# Binder mutations at an aromatic site on a DUF427 protein

A tryptophan on one of the target's strands, with tyrosines around it, marks the site studied here. The target is a DUF427 domain-containing protein from an unclassified Salinisphaera, and the binder is a helical miniprotein of 68 residues.

Target sequence: MPDAELQVDQTLTDTGRITLSPIAAVIHVQCGGEAIARSEQALELRETGYPPVIYVPIADVQPGVLGHNPATSHCPFKGDARYYDVTVGEQALPNAAWHYPDPRPELAAIANCVAFYPDPIVIWRE

Starting binder: GRMPWERILFAAAELYEEWRRRGVFPEAELRERLRALEEIEPEIRSADPPAQAFHERQLRRYREALAQ

Modelled complex:
Amino acid sequence: MPDAELQVDQTLTDTGRITLSPIAAVIHVQCGGEAIARSEQALELRETGYPPVIYVPIADVQPGVLGHNPATSHCPFKGDARYYDVTVGEQALPNAAWHYPDPRPELAAIANCVAFYPDPIVIWRE
Amino acid sequence: GRMPWERILFAAAELYEEWRRRGVFPEAELRERLRALEEIEPEIRSADPPAQAFHERQLRRYREALAQ
């Protein structure tokens, strides 16, 4: 974990409920040893009460991994979520990723990013 | 701002962590909080993915603790 006292504030957004910050590390997303994404431009979204969520630019996801899924949901603090199926290697994971394509304005930075449900997907910092 | 069901979800998560730290899982309280977690399931089904994932984790933790 970063030492907050040693860092200049790098928070992109702070609504009180939500903070959004760049991750100063390379983020890897994998399943069964197969790469899903590698990003130096990932963001961490913290929402009061919840574990942090890592958002990865969609451009950093391997081609062909994200498949369209018609499921949607709504968060009044973030916007409408779309879901994706994840296909990588021999793994087919329905509804395993999500994206806010038109998020609330204060969260504009995640508009082109995707997040993943962990297990069996593994997300780690290099 | 908070969603109404978040009070139940967060209370369950905080209590589980307290019990884990102390090494004592009181069965009656586990059952009570599990019931409350199950009662909010309809609201969770339309909530966004972090809320759904967090709720599923709490259900699993509570059910596993009761099974022991």
């Amino acid at each position: 974990m970063p030492d907050a006292e040693l860092q200049v504030d790098q928070t992109l957004t702070d609504t009180g409920r939500i903070t959004l910050s760049p991750i100063a590390a390379v983020i890897h997303v994998q399943c069964g040893g197969e790469a899903i994404a590698r990003s130096e431009q990932a963001l961490e979204l913290r929402e009061t009460g919840y574990p942090p969520v890592i958002y990865v630019p969609i451009a950093d996801v391997q081609p062909g991994v994200l498949g369209h899924n018609p499921a949607t949901s709504h968060c009044p603090f973030k916007g409408d979520a779309r879901y994706y199926d994840v296909t990588v290697g021999e793994q087919a994971l329905p509804n395993a990723a999500w994206h806010y394509p038109d998020p609330r304005p204060e969260l504009a930075a995640i508009a082109n990013c995707v997040a993943f449900y962990p297990d069996p997907i593994v997300i780690w910092r290099e | 701002g908070r969603m109404p069901w978040e009070r139940i979800l967060f209370a369950a998560a905080e209590l589980y962590e307290e019990w884990r730290r102390r090494g004592v899982f009181p069965e009656a309280e586990l059952r009570e909080r599990l019931r409350a977690l199950e009662e909010i399931e309809p609201e969770i089904r339309s909530a966004d993915p972090p809320a759904q994932a967090f709720h599923e984790r709490q259900l699993r933790r509570y059910r596993e603790a009761l099974a022991q």

Nothing here is measured: every structure and every effect on binding is a computed prediction. All mutations are in the binder, and each mutant is built on, and compared with, the best design so far.

## Helix 3 and helix 1

The first mutant has glutamine in place of Arg57, a helix 3 residue with no stable contact to the target. Following this mutation, the binder is predicted to bind more strongly, and Gln57 is carried forward. The glutamine only grazes target Pro51, so the contacts do not explain the gain.

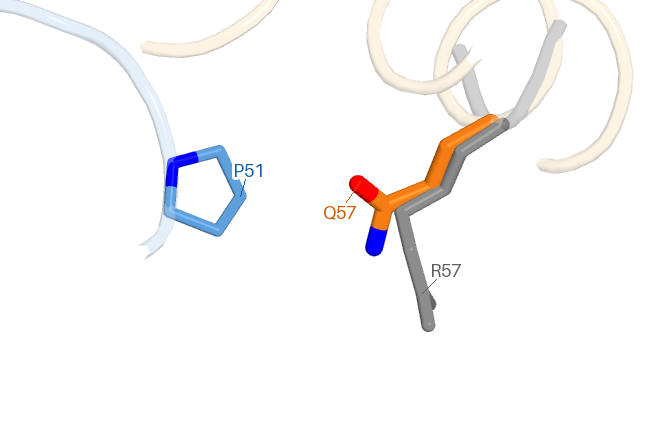
Glutamine in place of Arg57 near target Pro51, with the old side chain gray, the new one orange and target residues blue. Throughout, dashed lines are the polar contacts of just the one model drawn; the text follows the consensus of the predictions, so the two can differ.

Next comes lysine in place of Glu6, which reaches from helix 1 to form a salt bridge with target Arg17 and to hydrogen-bond and pack with target Tyr50. This mutation yields a far looser binder in the prediction. The mutant cannot be placed reliably, probably because a positive charge now faces Arg17.

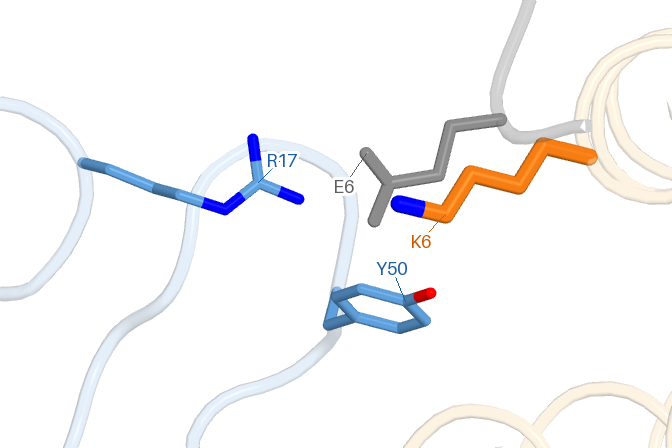
Lysine in place of Glu6, with target Arg17 and Tyr50.

## The loop before helix 3 and the contacts of helix 1

One mutant combines glycine in place of Ile40, leucine in place of Ala47 and glycine in place of Gln52. Ile40, in helix 2, has no lasting target contact; Ala47, in the loop, skims target Ser73, His74 and Tyr83; and Gln52, in helix 3, skims target Tyr83 and Tyr117. Together the mutations greatly impair predicted binding. No dependable complex emerges. The glycines may destabilize their helices, but the effects cannot be separated.

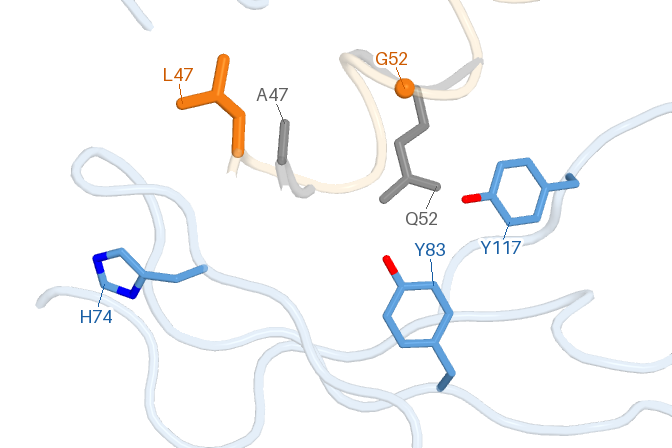
Leucine in place of Ala47 and glycine in place of Gln52, overlaid on the earlier design's pose, with target His74, Tyr83 and Tyr117.

Pro49 begins helix 3 and rests against target Tyr83, Trp98 and Tyr117. With isoleucine in place of Pro49, the binder is expected to bind much more weakly. Its position becomes uncertain. Proline both fixes the backbone and fits well against aromatic faces, and isoleucine likely does neither as well.

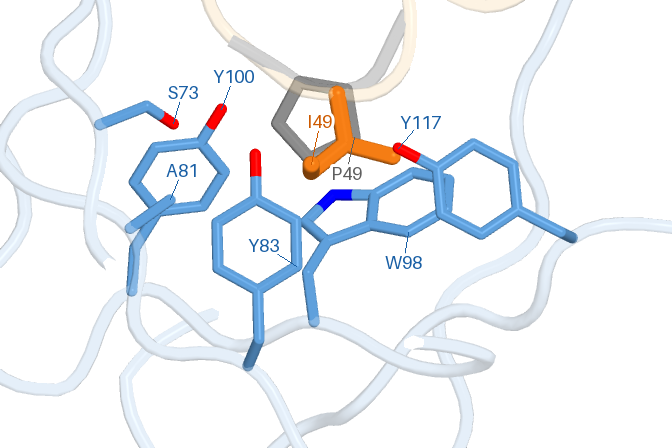
Isoleucine in place of Pro49, overlaid on the earlier pose, with target Tyr83, Trp98, Tyr117 and nearby residues.

Phe10, in helix 1, lies over target Gly49 and Tyr50. Glutamate in place of Phe10 yields a much looser modelled binder. No clear binding mode remains. Target Gly49 has no side chain and offers a flat surface, which probably suits a ring better than a carboxylate.

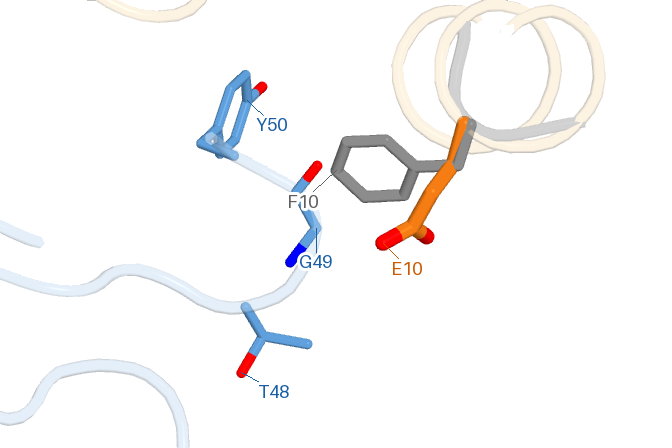
Glutamate in place of Phe10, overlaid on the earlier pose, with target Thr48, Gly49 and Tyr50.

The binder's loop residue Asp48 forms a salt bridge with target Lys78, hydrogen-bonds to target Tyr100 and touches target Cys75, though it sits near the like charge of target Glu47. When introduced, tyrosine in place of Asp48 severely impairs predicted binding. The complex is poorly defined, suggesting that losing the salt bridge and adding bulk outweigh any relief from repulsion.

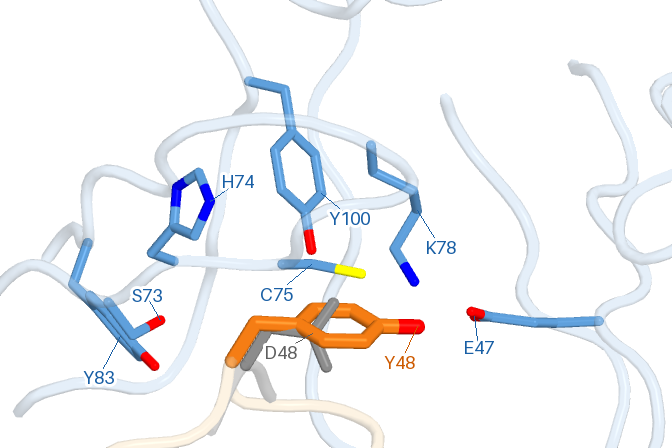
Tyrosine in place of Asp48, overlaid on the earlier pose, with target Glu47, Cys75, Lys78, Tyr100 and nearby residues.

Another mutant carries leucine in place of Met3, isoleucine in place of Phe10 and tyrosine in place of Ala47. Met3, in the N-terminal loop, leans on target Pro76 and Phe77, while Phe10 covers target Gly49 and Tyr50 and Ala47 is peripheral. Following these mutations, computed binding is far weaker.

Leu3 loses hold of the target, and Ile10 reaches only Gly49. Tyr47 gains a backbone hydrogen bond to target Ser73 and meets target Cys75 and Pro76. Binder Ser46 forms a backbone hydrogen bond with target His74, and binder Glu6 nears target Glu47. The new loop contacts apparently fail to offset the lost packing and added repulsion.

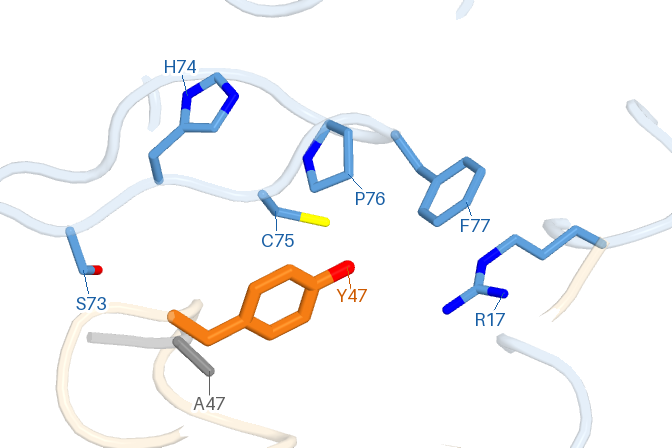
Tyrosine in place of Ala47, with target Ser73, His74, Cys75, Pro76 and nearby residues.

Isoleucine in place of Phe10 is also tested with glutamate in place of Pro50 and leucine in place of Phe54. In helix 3, Pro50 sits against target Val53 and Trp98, and Phe54 against target Tyr50 and Pro51. The combination yields a far looser binder in the model.

Glu50 forms a salt bridge with target Lys78, hydrogen-bonds to target Tyr55 and Tyr100 and still touches Trp98, but lies near target Glu47. Leu54 keeps the old partners, while Ile10 again misses Tyr50. Binder Pro49 and Gln52 gain hydrogen bonds, and Gly1 and Met3 let go of the target. Added polar contacts do not seem to replace the lost packing, though no single mutation can be blamed.

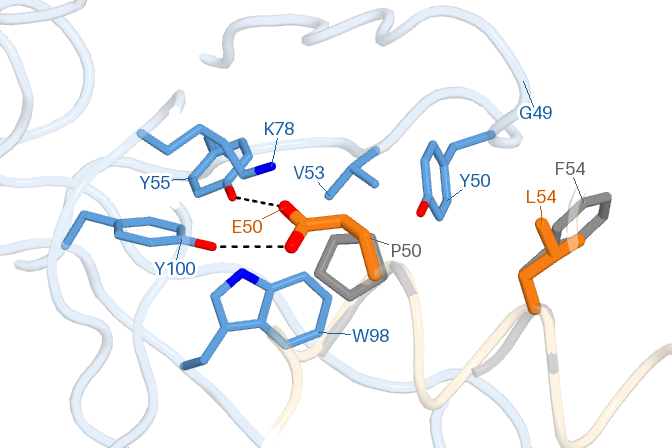
Glutamate in place of Pro50 and leucine in place of Phe54, with target Tyr50, Tyr55, Lys78, Trp98, Tyr100 and nearby residues.

Arginine in place of Phe10 again changes the side chain over target Gly49 and Tyr50. On its own, it greatly impairs predicted binding. Arg10 turns to target Thr48, hydrogen-bonding to its backbone, and approaches target Arg17, which loses its hydrogen bond to the backbone of binder Gly1. Binder Arg2 and Ser46 pick up contacts, but lost ring packing and charge repulsion probably dominate.

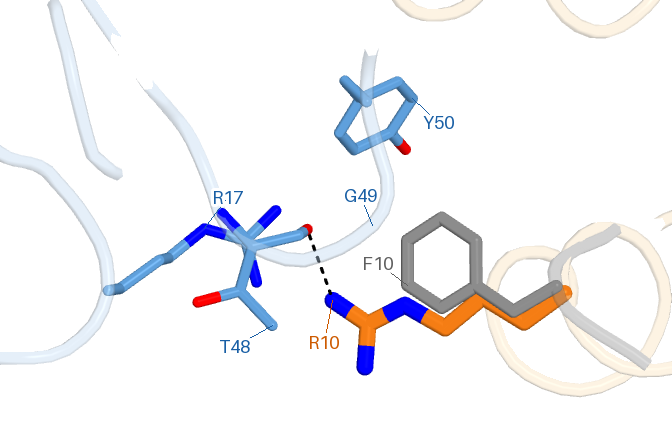
Arginine in place of Phe10, with target Arg17, Thr48, Gly49 and Tyr50.

Arginine in place of Phe10 then appears with alanine in place of Pro4 and leucine in place of Ser46. Pro4, in helix 1, makes no persistent target contact, and Ser46, ending helix 2, brushes target Ser73 and His74. Following these mutations, the binder is predicted to bind far more weakly. It has no reliable placement, and Arg10, already costly alone, may be sufficient cause.

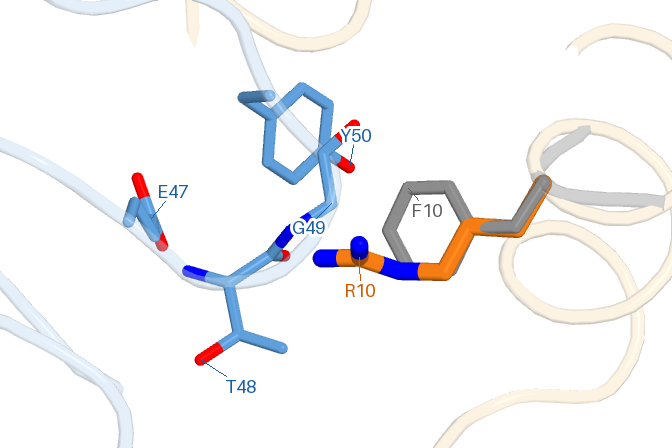
Arginine in place of Phe10, overlaid on the earlier pose, with target Glu47, Thr48, Gly49 and Tyr50.

Valine in place of Pro49 sets a small branched side chain where proline meets target Tyr83, Trp98 and Tyr117. It yields a much looser computed binder. As with isoleucine, the arrangement is uncertain, which suggests that proline's shape and rigidity matter more than hydrophobicity alone.

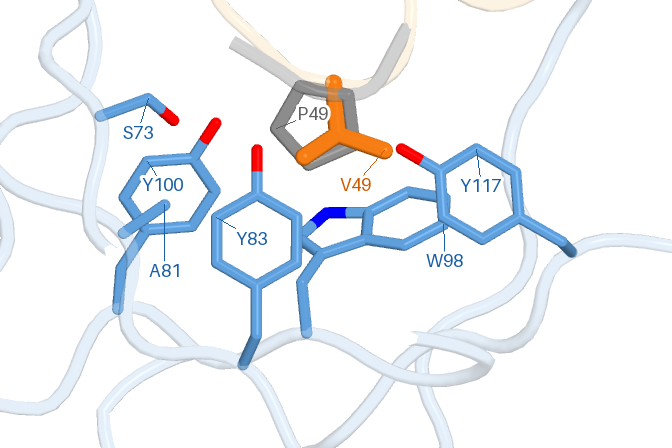
Valine in place of Pro49, overlaid on the earlier pose, with target Tyr83, Trp98, Tyr117 and nearby residues.

## The face of helix 3 and the charged contacts

The next mutant has arginine in place of Glu39, valine in place of Ala53 and aspartate in place of Glu56. Ala53, in helix 3, touches target Tyr117; Glu39 in helix 2 and Glu56 in helix 3 have no stable partners on the target. When introduced together, these mutations improve predicted binding, and all three are kept. Binder Val53 reaches target Trp98 and Pro118 as well as Tyr117, while Arg39 and Asp56 stay out of contact. Fuller packing is a plausible cause, but the mutant does not isolate it.

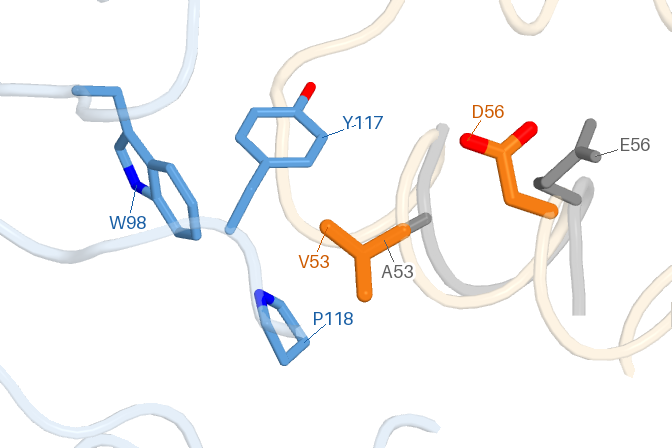
Valine in place of Ala53 and aspartate in place of Glu56, with target Trp98, Tyr117 and Pro118.

Glutamine in place of Phe10, asparagine in place of Asp48 and lysine in place of Pro49 are tested together. Phe10 covers target Gly49 and Tyr50, Asp48 engages target Cys75, Lys78 and Tyr100, and Pro49 now touches target Ala81 besides its aromatic partners. Following these mutations, modelled binding is far weaker. No convincing complex forms, perhaps because ring packing and a salt bridge are removed at once.

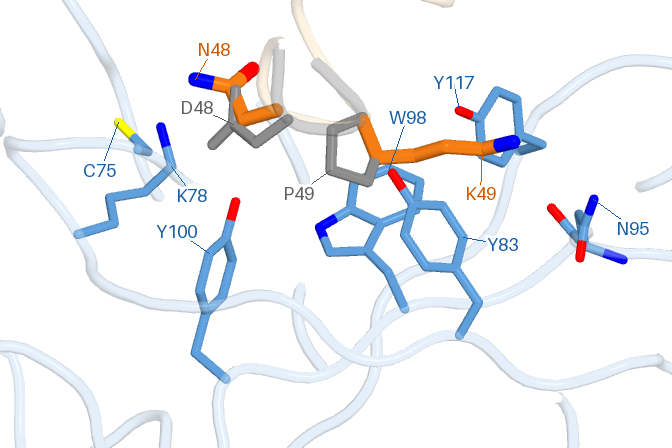
Lysine in place of Pro49 and asparagine in place of Asp48, overlaid on the earlier pose, with target Lys78, Tyr83, Trp98, Tyr100 and nearby residues.

Arginine in place of Glu6 changes the partner of target Arg17 and Tyr50. It yields a far looser predicted binder. The binding mode is unresolved, as with lysine, consistent with Arg17 favoring an opposite charge here.

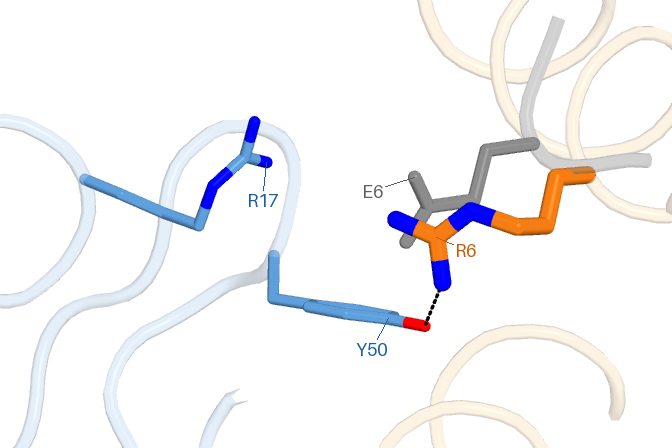
Arginine in place of Glu6, with target Arg17 and Tyr50.

In the best design so far, binder Gln52 hydrogen-bonds to target Tyr83 and Tyr117. When introduced, tyrosine in place of Gln52 sharply impairs computed binding. The new ring lies against Tyr117 but makes neither hydrogen bond, so this position probably suits a flexible polar side chain better.

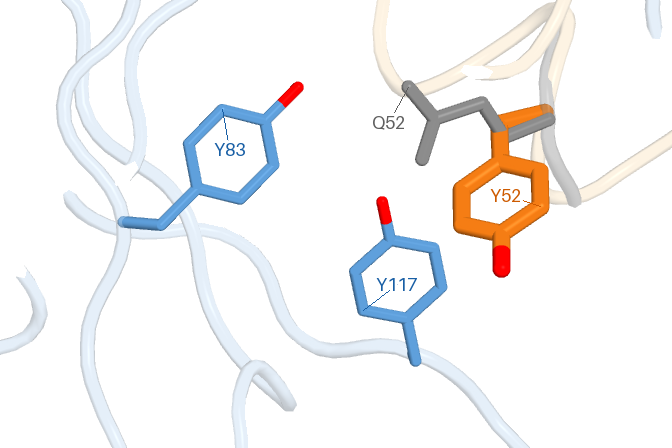
Tyrosine in place of Gln52, with target Tyr83 and Tyr117.

Isoleucine in place of the binder's Val53 adds one carbon to the side chain facing target Trp98, Tyr117 and Pro118. Following this mutation, the binder is predicted to bind more strongly, and Ile53 is carried forward. Its partners are unchanged, and binder Pro49 leaves target Ala81. The extra carbon probably fills the same hydrophobic space more completely.

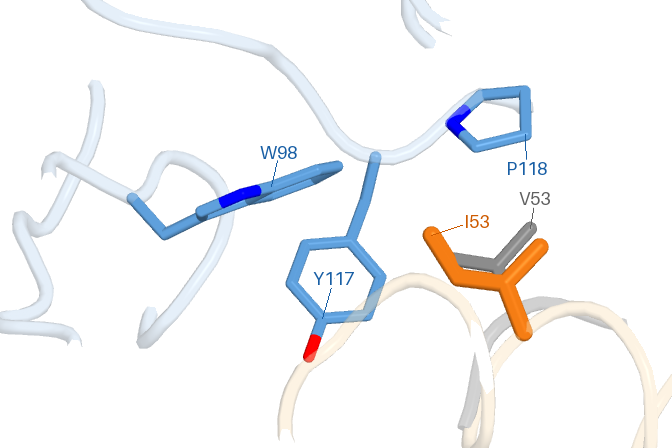
Isoleucine in place of binder Val53, with target Trp98, Tyr117 and Pro118.

A further mutant has arginine in place of Ser46, glycine in place of Gln52 and tyrosine in place of Ile53. Ser46 brushes target Ser73 and His74, Gln52 now hydrogen-bonds to target Tyr117, and Ile53 meets target Trp98, Tyr117 and Pro118. The set yields a much looser binder in the prediction. Arg46 only grazes Ser73, Gly52 loses contact, Tyr53 misses Trp98, and binder Asp48 moves near target Glu47. An oversized ring and the lost hydrogen bond may both contribute.

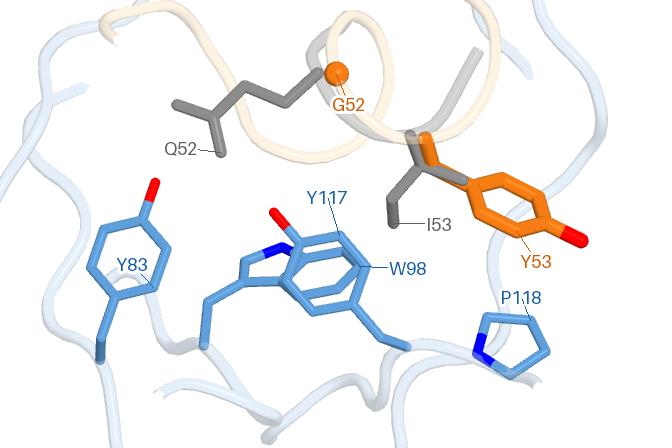
Tyrosine in place of Ile53 and glycine in place of Gln52, with target Tyr83, Trp98, Tyr117 and Pro118.

## The aromatic contacts

Leucine in place of Phe54 alters the residue spanning target Tyr50 and Pro51. Introduced alone, it impairs predicted binding. Leu54 keeps Tyr50 but not Pro51, binder Pro50 shifts from target Val53 toward Tyr50, and binder Asp48 approaches target Glu47. The broader ring probably seats helix 3 better, even though leucine reaches both partners in the earlier combination.

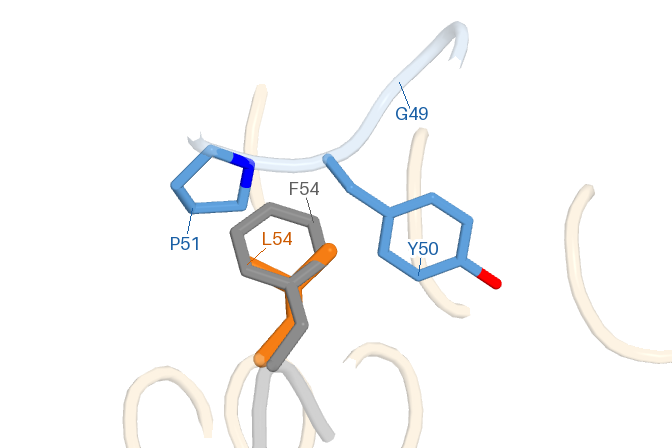
Leucine in place of Phe54, with target Gly49, Tyr50 and Pro51.

Another mutant joins glutamate in place of Gly1, tryptophan in place of Phe10 and phenylalanine in place of Pro49. The Gly1 backbone hydrogen-bonds to target Arg17, Phe10 covers target Gly49 and Tyr50, and Pro49 meets target Tyr83, Trp98 and Tyr117. Following these mutations, the binder is expected to bind far more weakly. It cannot be positioned with confidence. The larger rings may crowd the interface, but their separate effects are unknown.

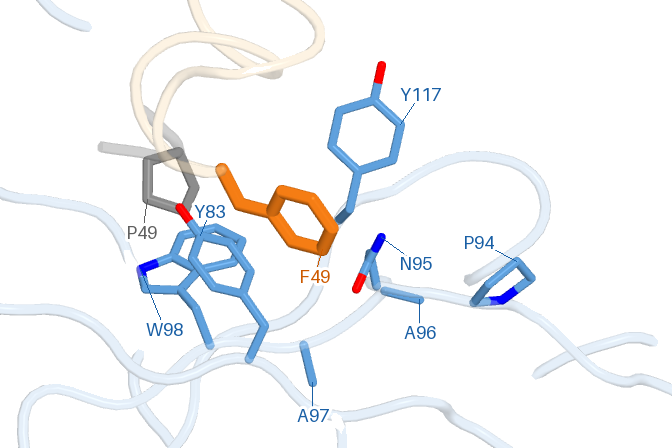
Phenylalanine in place of Pro49, overlaid on the earlier pose, with target Tyr83, Trp98, Tyr117 and nearby residues.

## The complete interface

The best design overall has arginine in place of Glu39, isoleucine in place of Ala53, aspartate in place of Glu56 and glutamine in place of Arg57. It is predicted to bind far better than the starting binder, with a confidently modelled interface.

Final binder: GRMPWERILFAAAELYEEWRRRGVFPEAELRERLRALERIEPEIRSADPPAQIFHDQQLRRYREALAQ

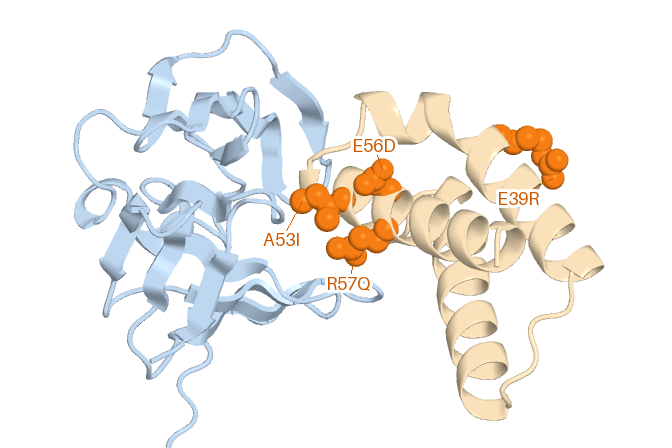
The whole final complex, with the target pale blue, the binder pale orange and side chains that differ from the start as orange spheres.

The predictions favor compact nonpolar side chains against the target's Tyr83, Trp98 and Tyr117: prolines at binder positions 49 and 50, and isoleucine at 53, with glutamine at 52 for hydrogen bonding. They favor phenylalanine at binder positions 10 and 54, over the target loop from Gly49 to Pro51, and acidic residues at 6 and 48, facing target Arg17 and Lys78. Binder Met3 adds packing against target Pro76 and Phe77, although neither it nor Pro50 is mutated alone. Glutamine is preferred to arginine at 57, for reasons the contacts do not reveal.

The predictions disfavor positive charge near target Arg17, a charged residue at binder position 10, branched substitutes for Pro49, tyrosine at 48 or 52, and leucine at 54. Overall, they favor keeping the prolines, phenylalanines and salt bridges while filling the space beside target Trp98 with a medium-sized aliphatic side chain.